Designing a minibinder against a DUF2384 domain-containing protein

The target was a DUF2384 domain-containing protein from Zooshikellaceae.

Target sequence: MTASGRVESGSSKLQFNPAKSLKKSKLIARVIGVDRVKVQTSLLEGLSVKAIADIEKALGIDQKTFLLISGMSKATLSRRKEAGRLTPDESSKVYRFAQLYDLVKAMMLDDDEKARDWLQTPEPLFGGKTPLEYARTEFGAKEVEDLIGRIRHGVFS

Starting binder sequence: SIEEVQEEIRRIIAEIQQLIDDNDLPEEALDYFTETLQEIREAFAGAAQAAEAYANEPTLMRLIHSVLRLIKGRLEALQNALREFIRKMNQ

Modelled complex:
């Protein structure tokens, strides 16, 4: 599919895939492996260490930046790669970044480039940090998410 | 200006609604275009209210302006898709 407005298929082109064809792909689903309602269980078991690569690719960041925003040391990352799994606390942080990306992408009407650009642009409201840097704490992530909510849904959303 | 983008958005919404009203679309097409337009209206309402709320925050206003331009682009794409559908329907 080229543009979001192209939903007509004939025999394949004149049939609509209904509004679901505009459905946003979710980084959360990629990180957990399926679109599951059992997020709690997945986090407690620990996400696959491959979720880090998924985050890096989605956000357009390198490993150095991931270590910065996650607070994970290079030694800890190496150990997790050998073990194949993240701890529950590490998994929760990866989930938080995936959820943040999905929210920013929704605000940008599924434009990945605009979402990545804003996440990595210093913002005076965040003391000159980028939204991604500001979100390294749970408090900061909640403030970024609340801002996105106000823009997407208005002040009374 | 951000006000010009908002006025353009309102105009395109009205044009799309007029095209829907003026053409006897099949049920599936009617549902698709009506629902998609409604989703975009909701995004526009949120962004427009945010623009008013953050009028004195220049960096947020730049962000909101960028979101509004994306909304306008989405509406232009929907309008083009609707026009193309109507054209094929009338062959």
């Amino acid at each position: 599919m080229t543009a979001s407005g192209r939903v007509e298929s004939g025999s394949s082109k004149l049939q609509f895939n209904p509004a679901k064809s505009l459905k946003k792909s979710k980084l959360i689903a990629r990180v957990i492996g399926v679109d599951r309602v059992k997020v709690q269980t997945s986090l407690l078991e620990g996400l696959s260490v491959k979720a880090i690569a998924d985050i890096e690719k989605a956000l357009g960041i390198d490993q150095k930046t991931f270590l910065l925003i996650s607070g994970m040391s290079k030694a800890t990352l190496s150990r997790r790669k050998e073990a194949g799994r993240l701890t529950p606390d590490e998994s929760s942080k990866v989930y938080r970044f995936a959820q943040l990306y999905d929210l920013v992408k929704a605000m940008m009407l599924d434009d990945d480039e605009k979402a990545r650009d804003w996440l990595q642009t210093p913002e005076p409201l965040f003391g000159g940090k980028t939204p991604l840097e500001y979100a390294r704490t749970e408090f900061g992530a909640k403030e970024v998410e609340d801002l996105i909510g106000r823009i997407r849904h208005g002040v009374f959303s | 200006s951000i006000e010009e983008v908002q006025e353009e958005i309102r105009r395109i919404i009205a044009e799309i609604q007029q095209l829907i009203d003026d053409n006897d679309l099949p049920e599936e097409a009617l549902d698709y275009f009506t629902e998609t337009l409604q989703e975009i209206r909701e995004a526009f309402a949120g962004a427009a209210q945010a623009a008013e709320a953050y009028a004195n925050e220049p960096t947020l206003m730049r962000l909101i302006h960028s979101v509004l331009r994306l909304i306008k682009g989405r509406l232009e794409a929907l309008q083009n898709a609707l026009r193309e559908f109507i054209r094929k329907m009338n062959q």

All structures and binding effects described here were predicted by computer, not measured.

1. The starting binder served as the reference, and the first design changed its alanine 50 to glutamate, leucine 60 to valine and leucine 63 to valine. It was predicted to bind far worse. The original side chains had covered a hydrophobic target patch of Met107, Trp118, Leu125, Leu147 and Ile151. The variant could not be placed reliably, but shortening the leucines and bringing a charge to this patch were both plausible costs.

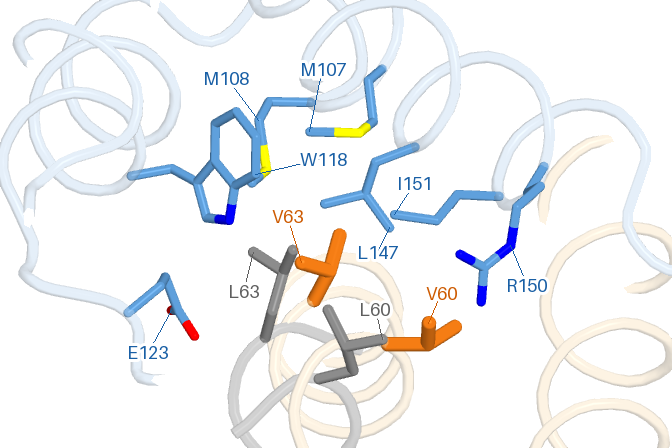
Leucine 63 to valine and leucine 60 to valine (old side chains gray, new ones orange), with target residues in blue, including Met107, Trp118, Leu147 and Ile151. Here and below, any dashes link polar atoms that lie close in one sampled model; the discussion ignores those that don't recur across predictions.

2. Changing alanine 29 to valine and alanine 43 to lysine left predicted binding about the same. Ala29 had rested against target Phe16, which Val29 only grazed. Ala43 had just reached target Arg152, whereas Lys43 lay against target Leu109. A small loss and gain may have cancelled, and neither substitution was kept.

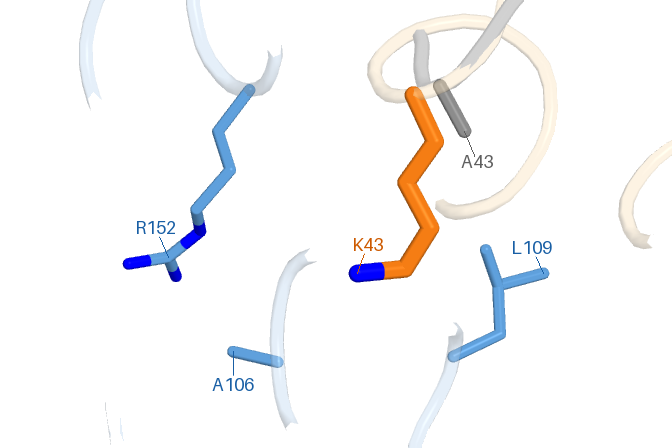
Alanine 43 to lysine, with target Ala106, Leu109 and Arg152.

3. The next design combined tyrosine 32 to tryptophan, alanine 47 to valine and alanine 77 to glutamate. It came out ahead in the prediction and became the reference. Tyr32 had contacted target Phe16 and Pro18; the larger Trp32 spanned Leu14 through Pro18 and hydrogen-bonded to the backbone of target Asn17. Glu77 newly reached target Leu14, while Val47 lost alanine's backbone hydrogen bond with target Ile151. The broader loop coverage probably helped, although the binder also shifted, and no substitution was tested alone.

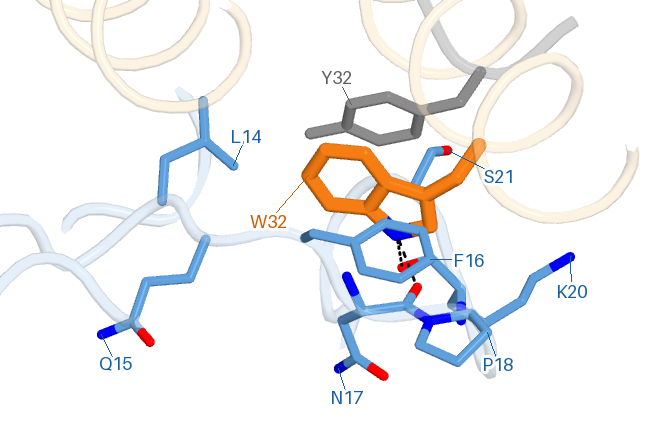
Tyrosine 32 to tryptophan, with target residues including Leu14 through Pro18.

4. With glutamate 35 to histidine, leucine 60 to methionine and glutamate 77 to arginine, the design fell far behind in the prediction. His35 lost a faint contact with target Ser21, but Arg77 still met target Leu14, and Met60 added target Leu147 and Arg150 to the existing Ile151 contact. Elsewhere, binder Gln49 lost its hydrogen bond to the backbone of target His153. These mixed changes did not explain so large a drop.

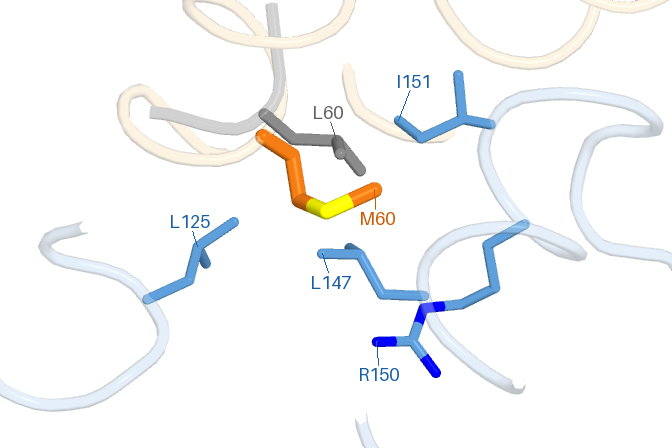
Leucine 60 to methionine, with target Leu125, Leu147, Arg150 and Ile151.

5. The pair threonine 59 to aspartate and leucine 60 to tyrosine was predicted to be advantageous, and both entered the reference. Asp59 kept threonine's contact with target Leu125 and added Pro124. Leu60 had leaned on target Ile151, whereas Tyr60 lay against target Leu125, Leu147 and Arg150 and hydrogen-bonded to the arginine. A nonpolar ring with a polar tip seemed well suited to this mixed surface, though Asp59 may have shared the credit.

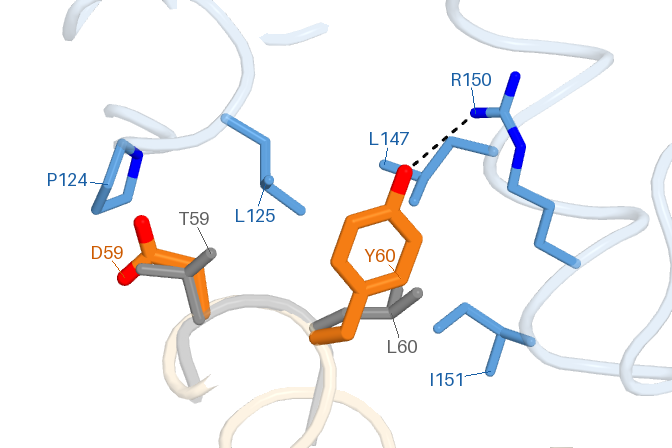
Leucine 60 to tyrosine and threonine 59 to aspartate, with target Pro124, Leu125, Leu147, Arg150 and Ile151.

6. Valine 47 to tyrosine, aspartate 59 to isoleucine and valine 67 to tryptophan were together predicted to be severely damaging. Both valines had made only light contact. Tyr47 now hydrogen-bonded to the backbone of target Met107, and Trp67 pressed against target Met107, Trp118 and Ile151. However, binder Leu63 lost its hold on Trp118 and Ile151, and Ile59 no longer reached target Pro124. The large rings may have displaced packing that already fitted well.

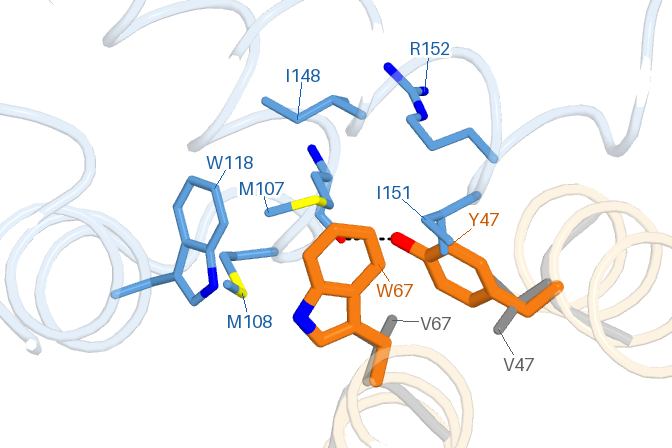
Valine 67 to tryptophan and valine 47 to tyrosine, with target residues including Met107, Trp118, Ile151 and Arg152.

7. A design carrying valine 47 to leucine, arginine 62 to histidine and glutamate 84 to aspartate was predicted to bind worse. Leu47 met target Ile151 more fully than valine had, and position 84 stayed out of contact. Arg62 had formed a salt bridge with target Glu123 and lain against Pro124. The shorter, mostly neutral histidine did neither, a likely source of the loss.

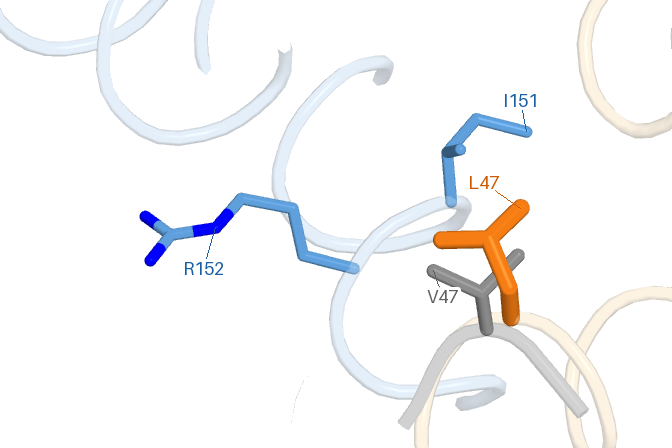
Valine 47 to leucine, with target Ile151 and Arg152.

8. Next came alanine 50 to phenylalanine, alanine 53 to tryptophan and tyrosine 54 to phenylalanine. The prediction put this design far behind, and it gave no dependable complex. In the reference, Ala50 sat against target Ile151, Ala53 skimmed target Gly154, and Tyr54 met target Arg150. This face of the binder's second helix may have had too little room for rings in place of methyl groups.

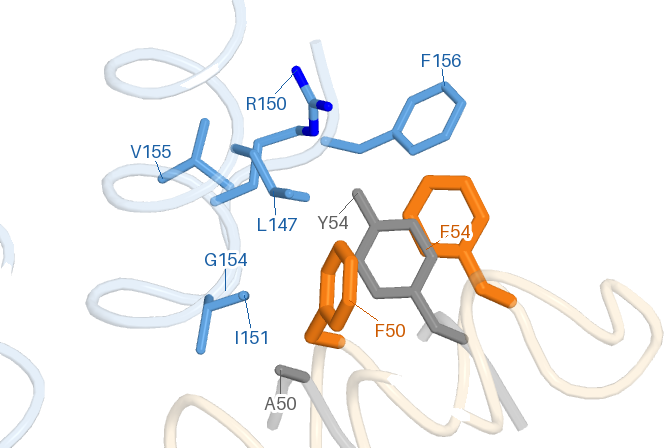
Alanine 50 to phenylalanine and tyrosine 54 to phenylalanine, with target residues including Arg150, Ile151 and Gly154.

9. Changing tryptophan 32 to phenylalanine, tyrosine 60 to phenylalanine and isoleucine 64 to phenylalanine made predicted binding far worse. Phenylalanine lacks the polar side-chain groups of Trp32 and Tyr60, which had hydrogen-bonded to target Asn17 and Arg150, respectively. It is also bulkier than Ile64, which had fitted against target Ile151. Any of these differences could have mattered, since the variant's placement was too uncertain to interpret.

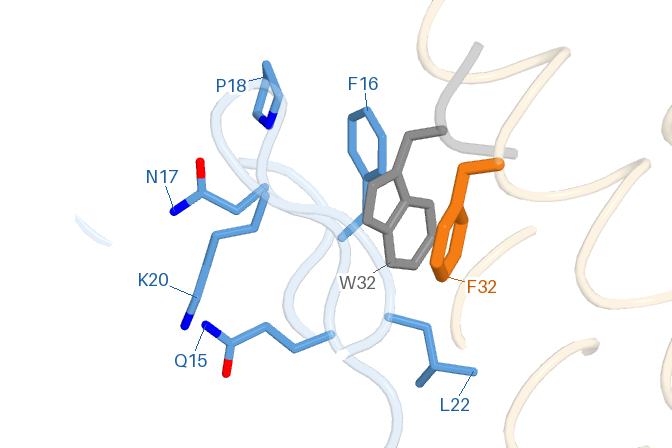
Tryptophan 32 to phenylalanine, with target residues including Gln15, Phe16 and Asn17.

10. The design with glutamate 7 to alanine, glutamate 28 to tryptophan and arginine 74 to lysine came out behind in the prediction. Position 7 made no lasting contact either way, and position 28 exchanged target Pro18 for Met1. Lys74 gained a salt bridge with target Asp111 but lost arginine's contact with target Leu14 and its hydrogen bond to the Leu109 backbone. Binder Trp32 also lost its bond to target Asn17. The new charge pair apparently did not repay these losses.

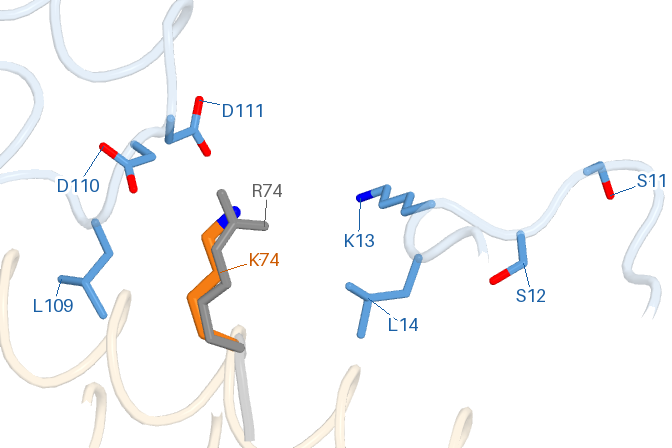
Arginine 74 to lysine, with target residues including Leu14, Leu109 and Asp111.

11. Glycine 46 to glutamine, aspartate 59 to glutamate and tyrosine 60 to alanine gave a design predicted to bind far worse. No trustworthy arrangement emerged, leaving only the old contacts as a guide. Alanine removed the ring that had covered target Leu125, Leu147 and Arg150. Gln46 may also have crowded the spot where glycine had skirted target Ile151 through Gly154.

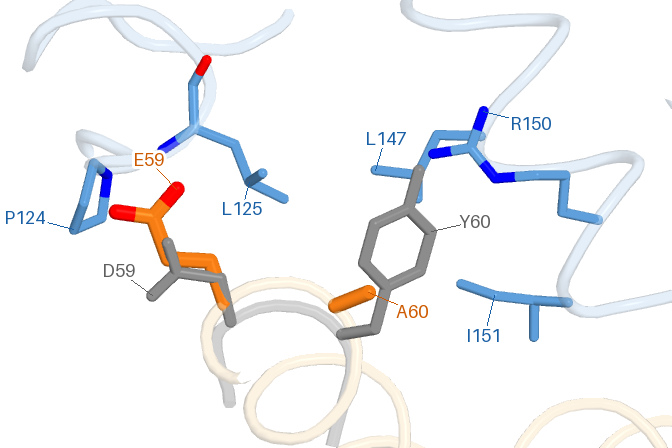
Tyrosine 60 to alanine and aspartate 59 to glutamate, with target Pro124, Leu125, Leu147, Arg150 and Ile151.

12. The combination of valine 47 to tyrosine, aspartate 59 to proline and isoleucine 64 to valine was predicted to be highly damaging. Tyr47 again bonded to the backbone of target Met107, Val64 retained target Ile151, and Pro59 lost target Pro124. The contacts alone hardly accounted for the decline. Like design 6, this one both introduced Tyr47 and removed Asp59, so either was suspect; proline may also have disturbed the helix.

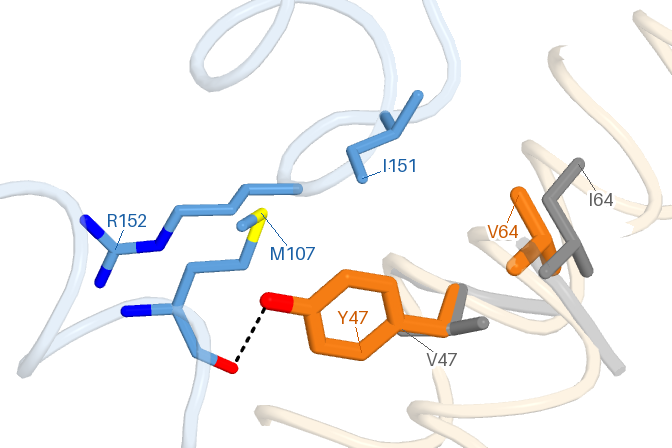
Valine 47 to tyrosine and isoleucine 64 to valine, with target Met107, Ile151 and Arg152.

13. Threonine 36 to leucine, valine 67 to leucine and phenylalanine 85 to tyrosine were predicted to be tolerated, with no clear gain. Light contacts became fuller ones as Leu36 met target Leu14 and Leu22, and Leu67 met target Met107, Met108 and Ile151. Tyr85 stayed on target Phe16. Losses elsewhere, including that between binder Ile71 and target Leu109, may have offset the added packing. The reference was unchanged.

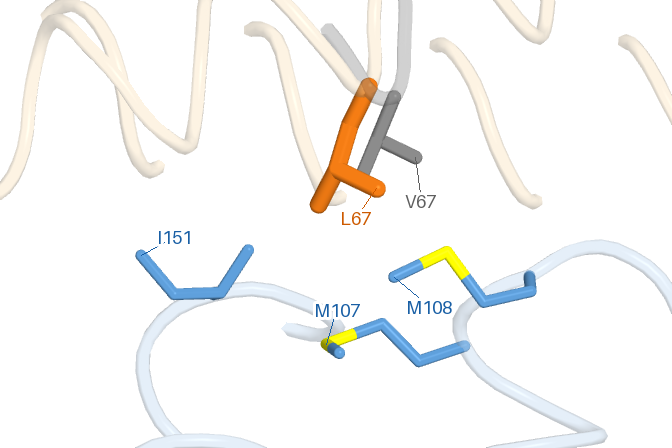
Valine 67 to leucine, with target Met107, Met108 and Ile151.

14. Another design changed glutamate 28 to glutamine, threonine 36 to methionine and valine 47 to glutamate, and was predicted to bind worse. Gln28 retained target Pro18, and Met36 reached target Leu14 and Leu22, as the tolerated Leu36 had. Glu47, like valine, only brushed target Ile151 and Arg152, forming no salt bridge. That unpaired charge was a possible cost, as was the separation of binder Leu63 from target Trp118.

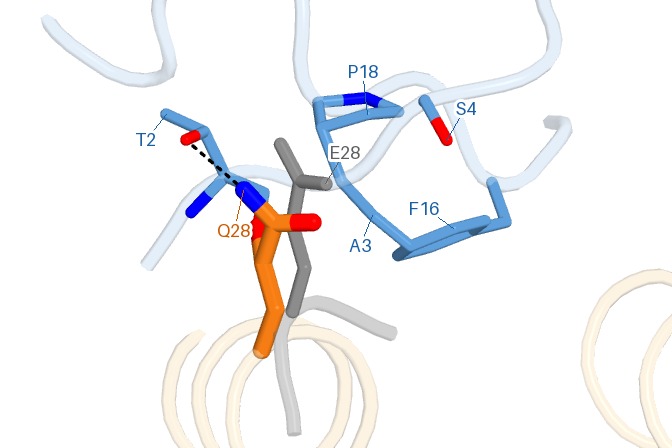
Glutamate 28 to glutamine, with target residues including Phe16 and Pro18.

15. With arginine 62 to leucine, arginine 74 to phenylalanine and phenylalanine 85 to leucine, the design came out far behind in the prediction, and its position on the target was uncertain. Nonpolar side chains could not reproduce the salt bridge from Arg62 to target Glu123 or the hydrogen bond from Arg74 to the backbone of target Leu109, which plausibly contributed. Leu85 also removed a ring that had contacted target Ala3 and Phe16.

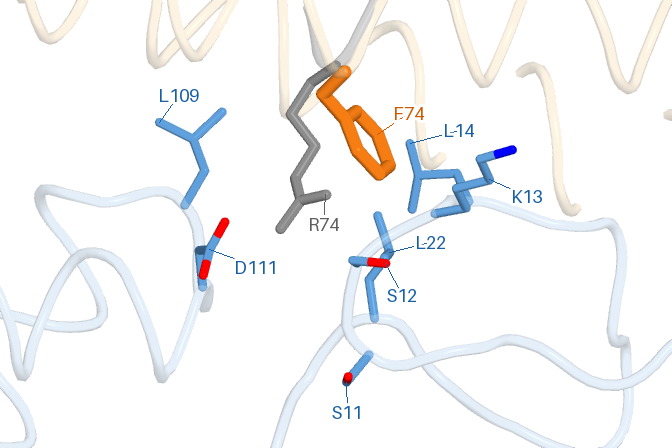
Arginine 74 to phenylalanine, superimposed on the reference's pose, with target residues including Leu14, Leu109 and Asp111.

16. Glutamate 28 to aspartate, serine 66 to lysine and leucine 70 to valine gave a design predicted to bind better, and it became the reference. Asp28 eased away from target Pro18, Lys66 lightly reached target Met108 and Trp118 where serine had made no lasting contact, and Val70 kept leucine's partners, target Met108 and Lys114. Elsewhere, binder Glu39 gained a salt bridge with target Lys24, while binder Leu63 and Val67 settled against target Leu147 and Met107, respectively. The benefit may therefore have been indirect.

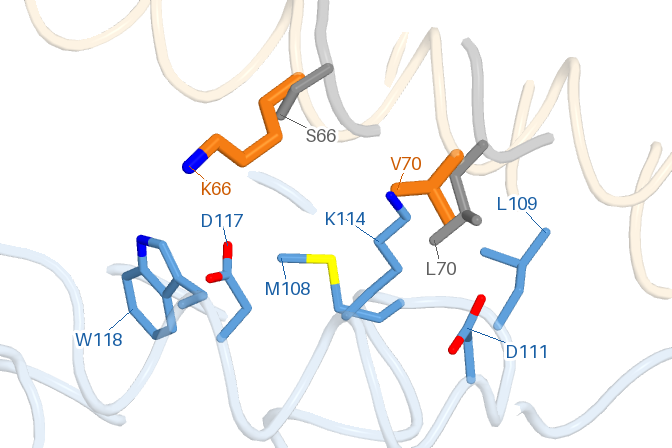
Leucine 70 to valine and serine 66 to lysine, with target residues including Met108, Lys114 and Trp118.

17. A design with glutamine 49 to tyrosine, glutamate 77 to glutamine and phenylalanine 85 to leucine came out about level in the prediction and was not adopted. Tyr49 made fuller contact with target Gly154, but Gln77 loosened from target Leu14, and Leu85 lost target Phe16. Tolerance of Leu85 here suggested that the arginine substitutions had been the greater problem in design 15.

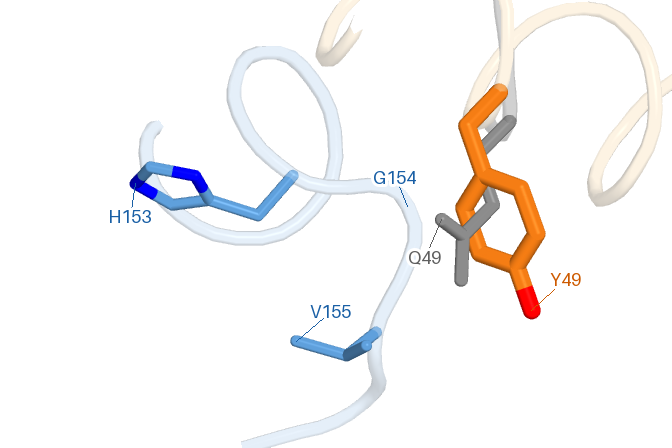
Glutamine 49 to tyrosine, with target His153, Gly154 and Val155.

Design 16 was the best overall, with a confidently modelled interface, and was predicted to bind far better than the start. It carried the substitutions of designs 3, 5 and 16: Asp28, Trp32, Val47, Asp59, Tyr60, Lys66, Val70 and Glu77.

Final binder sequence: SIEEVQEEIRRIIAEIQQLIDDNDLPEDALDWFTETLQEIREAFAGVAQAAEAYANEPDYMRLIHKVLRVIKGRLEELQNALREFIRKMNQ

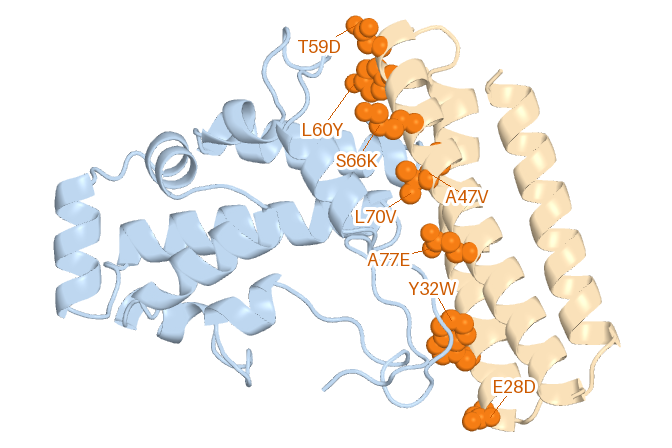
The whole final complex, with the target pale blue, the binder pale orange and side chains that differ from the start as orange spheres.

The predictions favored a binder whose second and third helices covered the target's hydrophobic surface with modestly sized side chains. Binder Ala50, Leu63, Ile64, Val67, Val70 and Ile71 did this across target Met107, Met108, Leu109, Trp118, Leu147 and Ile151. Larger rings were favored where they could also hydrogen-bond: tyrosine at 60, facing target Leu125, Leu147 and Arg150, and tryptophan at 32, although its bond did not persist in the final model. Trp32 joined binder Ala29, Phe33 and the more replaceable Phe85 around target Phe16.

Among polar residues, the predictions favored keeping binder Arg74 for its bond to the backbone of target Leu109, Asp59 beside target Pro124, and Glu39 opposite target Lys24. Arg62 also seemed worth keeping, although its salt bridge was not among the final contacts. The predictions argued against bulky rings at binder positions 47, 50, 53, 64 and 67, glutamate at 47 or 50, and smaller side chains at 60 or 63. Each of these preferences was inferred from substitutions made in groups.